# Fitting an antibody to the strand and helix of Gin

How can one binding surface satisfy greasy side chains, exposed backbone and positive charges all at once? That is the problem at this site on Gin, the inhibitor of sigma-G from Bacillota, where a partly hydrophobic strand lies beside a lysine-rich helix. Our binder is an antibody Fv, numbered sequentially along each chain. Every structure and outcome here is a computed prediction, and none comes from an assay.

Target: MEMRVQIIDDKQLKNCSICKATDEWVENICVNGIEGLYCVKCDTLTLYEPLPSKLVYLAFKKKCMQIKEMKTNNQLTM

Starting design: VH: QVQLVQSGAEVKKPGASVKVSCKASGYTFTNDSIHWVRQAPGQGLEWMGYIYLDSGITKYNEKFKGKATMTSDTSASTAYMELSSLRSDDTAVYYCARVQLSDSGIEDYWGQGTTVTVSS VL: DIVMTQSPSTLSASVGDRVTITCKASQSVLYELAWYQQKPGKAPKLLISDASDLESGVPSRFSGSGSGTEFTLTISSLQPDDFATYFCQQWLNGTSTFGQGTKLEIK

Predicted starting complex, target first:
């Protein structure tokens, strides 16, 4: 299904706030010095207030799709 | 060319059911969804949910769970929405819609609407 | 549910006017906001997606801006064909709600 995206008024998370996954399931992402968290397990991008520009937002989504594809391909080839 | 053609107008009594169809033509099957939107007379738009024609996967607006049932017939490229236990406040125009990404951007396609009138 | 509130509910304007319609979300919808135009007896027509992306075939006098909880549709020079009802629609995470609509009438 479509990737879930949320924005929270909180500090950087260490685990997914949706499914509580940690470690190998979560990826810290940085775009133009702005941080976000991607959970591969539930396909969720978490951004932190304030909302970045639309260009940065779209770059985060693109990075998440790339990470998802890499993880899926590694699982299939393993 | 993408077209969505809906079934004709219906007049129903309270308590009855109605099944509205939405036939898609002019494109190959994809993982795109068909959305259902209703509009009561003189009122705004209300999103009811979506269905993927290919897989039959659905998502409902919570308001319409138990009221609406969305199904698909992949071989006929047709989506259906059944409304049960009709009430007078279900009187509305019901639209099906599809949003498609193309080379020139995002394009939306809407059916012509199906008027459902519920009266005693 | 995310509530989308449009203002004004009704707007009277003359040909050539610059008009602005506002849509406020009860919580952030990021950039997942669309604008539709609807004429009486017709299905809605998509004007703008992703807050600011003008759809193919839509005149350049239409523009969208905003992010998060506040969005604006602007018509820079109103034409006779633009008298209609306008709806915003949020699409955050695959579910949707519409604003209540803004009716744009000829003065």
């Amino acid at each position: 299904m479509e990737m879930r995206v949320q924005i929270i008024d909180d500090k950087q998370l260490k685990n997914c706030s949706i499914c509580k996954a940690t470690d190998e399931w979560v990826e810290n992402i940085c775009v133009n010095g702005i941080e976000g968290l991607y959970c591969v397990k539930c396909d969720t991008l978490t951004l932190y207030e304030p909302l970045p520009s639309k260009l940065v937002y779209l770059a985060f989504k693109k990075k998440c799709m790339q990470i998802k594809e890499m993880k899926t391909n590694n699982q299939l080839t393993m | 060319q993408v077209q969505l053609v809906q079934s004709g107008a219906e007049v129903k009594k309270p308590g009855a059911s109605v099944k509205v169809s939405c036939k898609a033509s002019g494109y190959t099957f994809t993982n795109d969804s068909i959305h259902w939107v209703r509009q009561a007379p003189g009122q705004g738009l209300e999103w009811m949910g979506y269905i993927y024609l290919d897989s039959g996967i659905t998502k409902y607006n919570e308001k319409f769970k138990g009221k609406a049932t969305m199904t698909s017939d992949t071989s006929a490229s047709t989506a259906y929405m059944e409304l049960s236990s009709l009430r007078s406040d279900d009187t509305a125009v019901y639209y099906c819609a599809r949003v498609q990404l193309s080379d020139s951007g995002i394009e939306d396609y809407w059916g012509q609407g199906t008027t459902v009138t519920v009266s005693s | 549910d995310i509530v989308m509130t449009q203002s004004p509910s009704t707007l009277s304007a003359s040909v050539g006017d610059r008009v602005t319609i506002t849509c406020k979300a009860s919580q952030s919808v990021l950039y997942e906001l669309a604008w539709y135009q609807q004429k009486p007896g017709k299905a809605p027509k998509l004007l703008i997606s992703d807050a600011s992306d003008l759809e193919s075939g839509v005149p350049s006098r239409f523009s969208g801006s905003g992010s998060g909880t506040e969005f604006t549709l602007t018509i820079s020079s109103l034409q006779p064909d633009d008298f209609a009802t306008y709806f915003c629609q949020q699409w955050l995470n695959g579910t949707s709600t519409f604003g209540q609509g803004t009716k744009l009438e000829i003065k």

Each mutant is made from the best design so far, the incumbent, and compared with it.

## Light-chain CDR-L1 and the hydrophobic patch

Q: Light-chain Leu30 rests against target Val5, Ile7, Leu51 and Tyr57, while light-chain Leu92 grazes Val5. Does combining Leu30→Ile with Leu92→Tyr compromise recognition?

A: Yes, predicted recognition suffers. No reliable pose emerges, so the contacts cannot tell us which change is responsible.

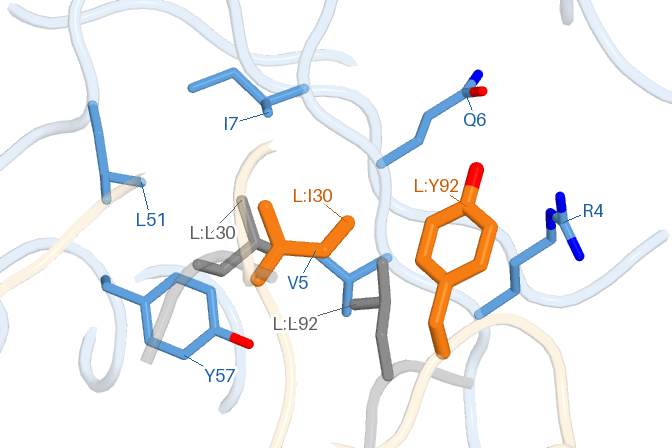
Light-chain Leu30→Ile and Leu92→Tyr are laid onto the incumbent's pose, old side chains gray and new ones orange, with target residues including Val5, Ile7 and Tyr57 in blue. Dashes in these pictures mark polar contacts in a single prediction; the text counts only contacts that most of the models share.

Q: Light-chain Tyr31 lies against target Leu51, Ser53, Lys54 and Tyr57, and hydrogen-bonds to the backbone of Pro52 and Lys54. Heavy-chain Ile57 makes no lasting contact. Does Tyr31→Ile with Ile57→Gly at least match the incumbent?

A: No, it is predicted to fall far short, and its placement is uncertain. Losing tyrosine's ring and hydroxyl is a plausible cause, though glycine may also loosen the heavy-chain loop.

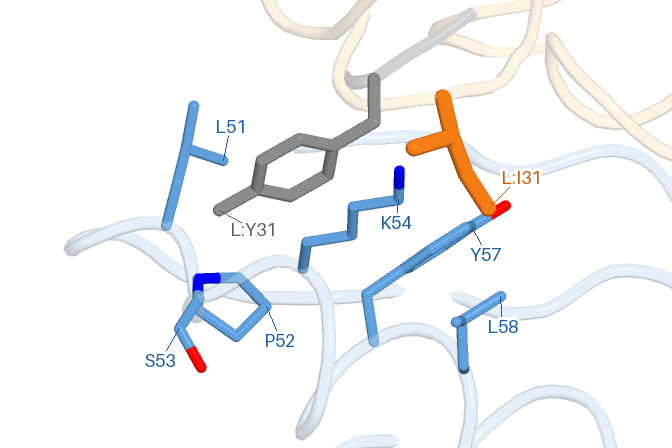
Light-chain Tyr31→Ile appears beside target Leu51, Pro52, Lys54 and Tyr57.

Q: What would you expect from light-chain Leu30→Phe with Tyr31→Phe, replacing two residues that both touch target Leu51 and Tyr57?

A: Expect weaker binding. There is no dependable pose to inspect, but the missing hydroxyl, the added bulk or both could be to blame.

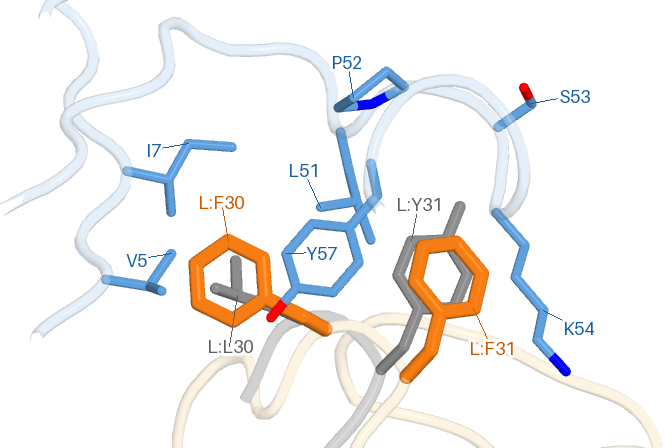
Light-chain Leu30→Phe and Tyr31→Phe appear with target Val5, Leu51, Pro52 and Tyr57.

Q: Light-chain Leu30→Gly alters only the residue facing target Val5, Ile7, Leu51 and Tyr57. Would it be worth keeping?

A: No, predicted binding declines sharply, and the mutant cannot be placed with confidence. Glycine has no side chain, which suggests that this hydrophobic patch needs covering.

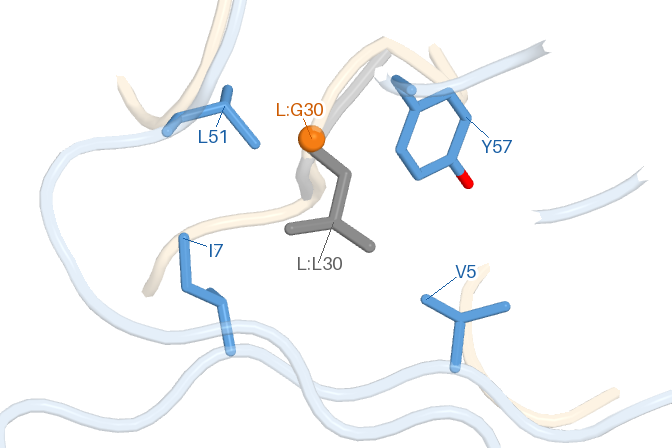
Light-chain Leu30→Gly is laid onto the incumbent's pose near target Val5, Ile7, Leu51 and Tyr57.

## Light-chain CDR-L3 and the strand

Q: Light-chain Trp91 has no consistent contact with the target. Does Trp91→Tyr compromise recognition?

A: No, predicted recognition improves, and this mutant becomes the incumbent. Tyrosine makes no consistent contact either, so the benefit may be indirect, perhaps through loop shape.

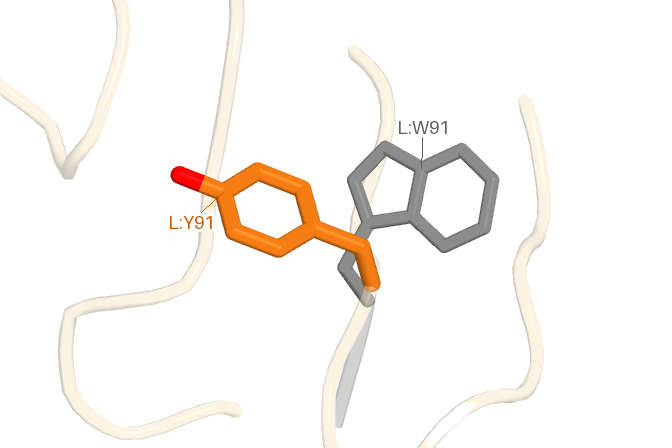
Light-chain Trp91→Tyr is shown with no target residue close enough to draw.

Q: Take light-chain Leu92→Tyr alone, where leucine just brushes target Val5. Does it clear the bar set by the new incumbent?

A: No, it falls short in the prediction. Tyrosine leans on target Val5 and hydrogen-bonds to its backbone, so the contacts do not explain the loss. A richer set of contacts need not make a better design.

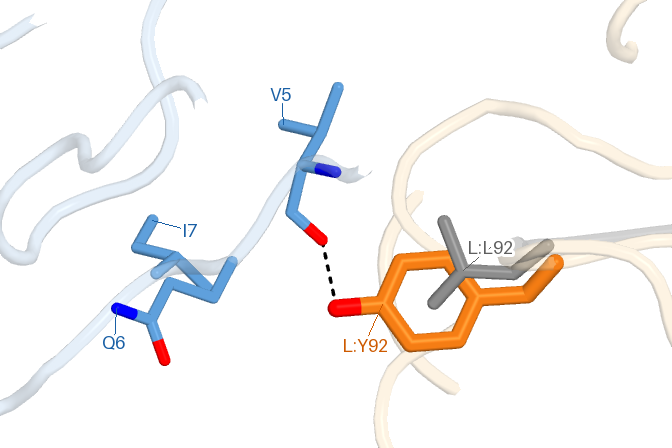
Light-chain Leu92→Tyr appears beside target Val5, Gln6 and Ile7.

Q: Light-chain Asn93 sits against target Arg4 and hydrogen-bonds to the backbone of Val5. What would you expect from Asn93→Asp?

A: Expect weaker binding, even with an arginine nearby. Both contacts persist and no salt bridge appears, so perhaps the new charge sheds water without enough in return.

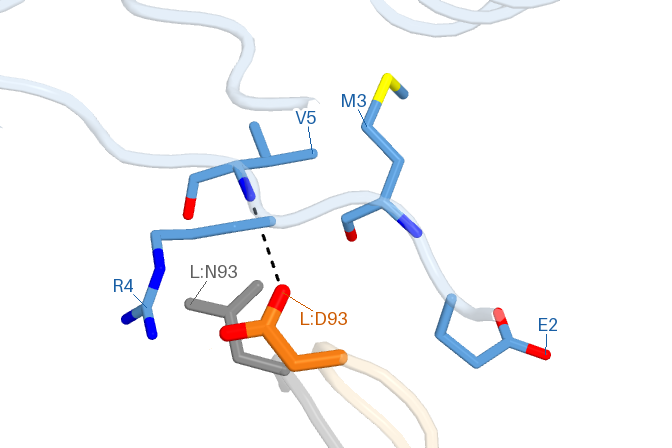
Light-chain Asn93→Asp appears with target Glu2, Met3, Arg4 and Val5.

## The helix and its lysines

Q: Light-chain Asp50 hydrogen-bonds through its backbone to target Lys54. Would Asp50→Tyr be worth keeping?

A: Yes, modelled binding improves, and the change joins the incumbent. The backbone bond survives, while tyrosine reaches target Leu58 and hydrogen-bonds to Lys61. Heavy-chain Tyr52 also settles against target Met1. Covering the leucine between the helix's charges probably contributes to the gain.

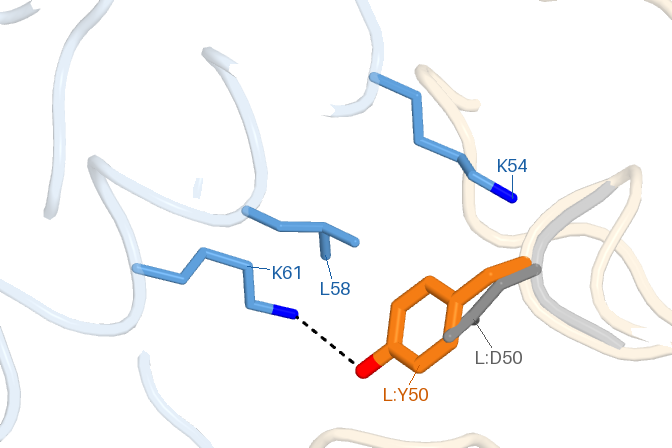
Light-chain Asp50→Tyr appears beside target Lys54, Leu58 and Lys61.

Q: Light-chain Glu32 hydrogen-bonds to target Tyr57 and forms a salt bridge with Lys61. Light-chain Tyr50 has the helix contacts just described. Does Glu32→Ala with Tyr50→Asp compromise recognition?

A: Yes, computed recognition is poorer. Alanine makes no stable contact, aspartate keeps only the backbone bond, and heavy-chain Tyr52 stops resting on target Met1. Undoing the previous gain could account for this, so alanine's share is unclear.

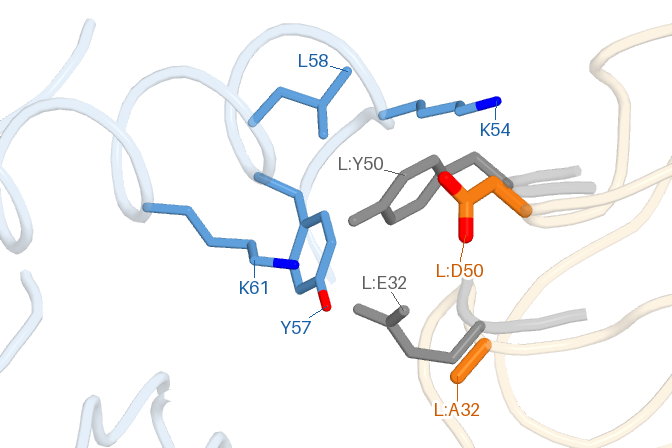
Light-chain Glu32→Ala and Tyr50→Asp appear with target Lys54, Tyr57, Leu58 and Lys61.

Q: Light-chain Glu32→Gln gives the partner of target Tyr57 and Lys61 an amide of similar size. Is this mutant at least as good as the incumbent?

A: No, it is predicted to be far worse, with no trustworthy pose. Glutamine can hydrogen-bond but cannot form a salt bridge, so the negative charge probably matters.

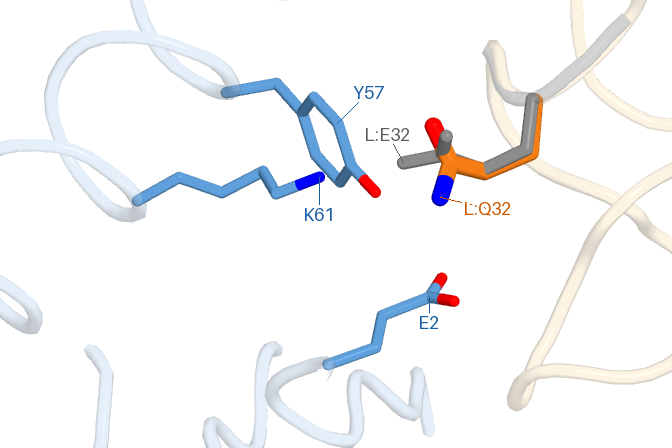
Light-chain Glu32→Gln is laid onto the incumbent's pose near target Glu2, Tyr57 and Lys61.

## The heavy-chain rim and the light-chain loops

Q: Heavy-chain Asp103 skims target Met65, and light-chain Leu30 still covers the hydrophobic patch. What would you expect from Asp103→Glu with Leu30→Phe?

A: Expect weaker binding. Phenylalanine keeps the patch and adds target Gln6, while glutamate finds no regular partner. Light-chain Tyr50 loses its bond to target Lys61, and heavy-chain Tyr52 its packing against target Met1. The larger ring may shift the binder, but neither change is isolated.

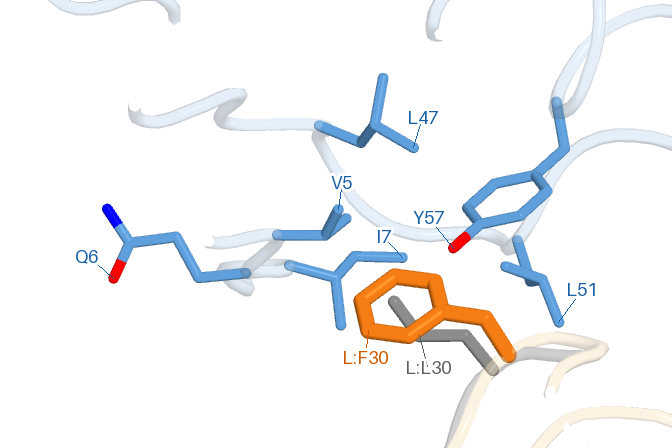
Light-chain Leu30→Phe appears among target Val5, Gln6, Ile7, Leu51 and Tyr57.

Q: Heavy-chain Tyr52 touches target Met1 and hydrogen-bonds to its backbone, while light-chain Ser52 hydrogen-bonds to target Lys54. Would Tyr52→Leu with Ser52→Arg be worth keeping?

A: No, predicted binding declines. Leucine loses hold of the target, and arginine only grazes target Lys54. Light-chain Tyr50 now leans on that lysine but loses its bond to target Lys61. Lost hydrogen bonds and repulsion between like charges could both contribute.

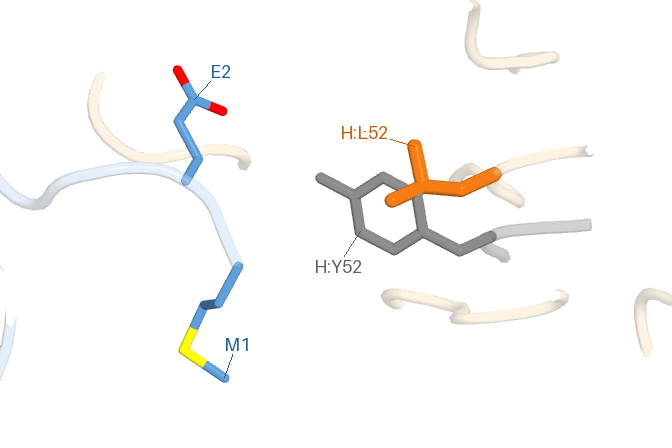
Heavy-chain Tyr52→Leu appears beside target Met1 and Glu2.

Q: Light-chain Leu92 makes only glancing contact with target Val5. Does Leu92→Val compromise recognition?

A: Yes, modelled recognition weakens. The glancing contact goes, as do heavy-chain Tyr52's packing against target Met1 and light-chain Tyr50's bond to target Lys61. Since tyrosine also fares worse here, leucine's shape may help seat the loop.

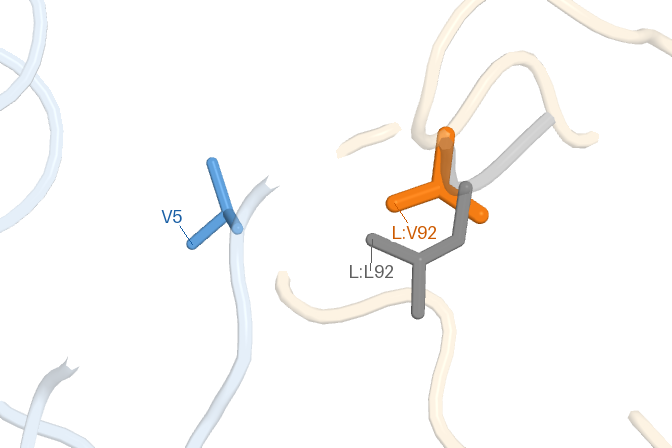
Light-chain Leu92→Val appears beside target Val5.

Q: Consider heavy-chain Asp103→Val, at the edge of target Met65, with light-chain Leu30→His, on the hydrophobic patch. Does this pair clear the incumbent's bar?

A: Yes, it is predicted to surpass it, and both changes are kept. Valine lies against target Lys61 and Lys62, probably using their hydrocarbon stems. Histidine preserves leucine's contacts and adds a hydrogen bond to target Tyr57. Either change, or both, could supply the gain.

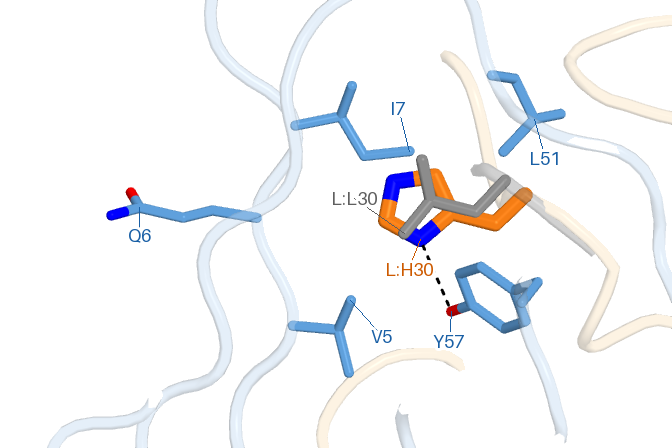
Light-chain Leu30→His appears among target Val5, Ile7, Leu51 and Tyr57.

Q: Light-chain Asn93 still touches target Arg4 and bonds to the backbone of Val5. What would you expect from Asn93→Pro?

A: Expect binding to weaken. Proline trades both contacts for packing against target Glu2 and Met3, and light-chain His30 moves its hydrogen bond from target Tyr57 to the Val5 backbone. The rigid ring may alter how the loop meets the strand.

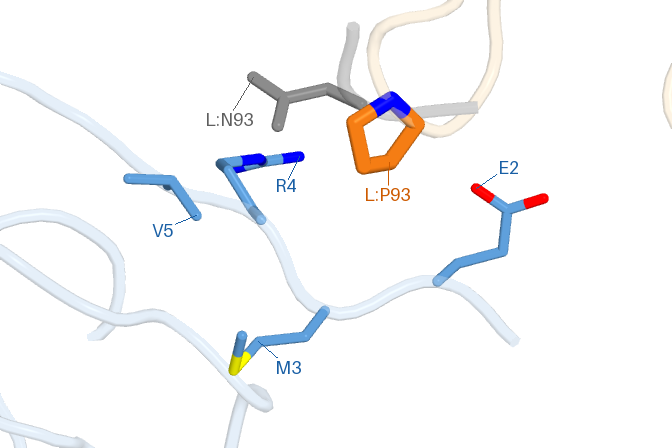
Light-chain Asn93→Pro appears with target Glu2, Met3, Arg4 and Val5.

## The whole interface

The best design carries light-chain Leu30→His, Asp50→Tyr and Trp91→Tyr, plus heavy-chain Asp103→Val. It is predicted to be far better than the start, with moderate confidence in its interface.

Final design: VH: QVQLVQSGAEVKKPGASVKVSCKASGYTFTNDSIHWVRQAPGQGLEWMGYIYLDSGITKYNEKFKGKATMTSDTSASTAYMELSSLRSDDTAVYYCARVQLSVSGIEDYWGQGTTVTVSS VL: DIVMTQSPSTLSASVGDRVTITCKASQSVHYELAWYQQKPGKAPKLLISYASDLESGVPSRFSGSGSGTEFTLTISSLQPDDFATYFCQQYLNGTSTFGQGTKLEIK

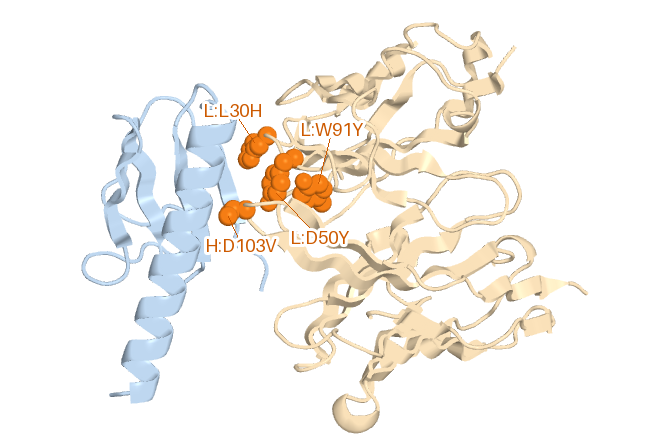
The final complex shows the target in pale blue and the binder in pale orange, with side chains that differ from the start as orange spheres.

So what does Gin want? The predictions favor an interface carried mainly by the light chain. Its position 30 should cover the hydrophobic patch, as leucine and histidine do, with Tyr31 bonding to target backbone and Glu32 pairing with target Lys61. Light-chain Asn93 offers the strand a neutral amide, with Tyr91 and Leu92 preferred beside it.

Along the helix, they favor mixed chemistry. Light-chain Ser52 and Asp53 give target Lys54 polar partners, light-chain Tyr50 covers target Leu58, and heavy-chain Val103 rests against two lysines, though its benefit is seen only together with light-chain His30.

On the light chain, the predictions argue most strongly against emptying position 30 or neutralizing Glu32, and also against aspartate or proline at 93. Phenylalanine at 30, replacements for Tyr31 and arginine at 52 look unfavorable too, on the weaker evidence of paired changes.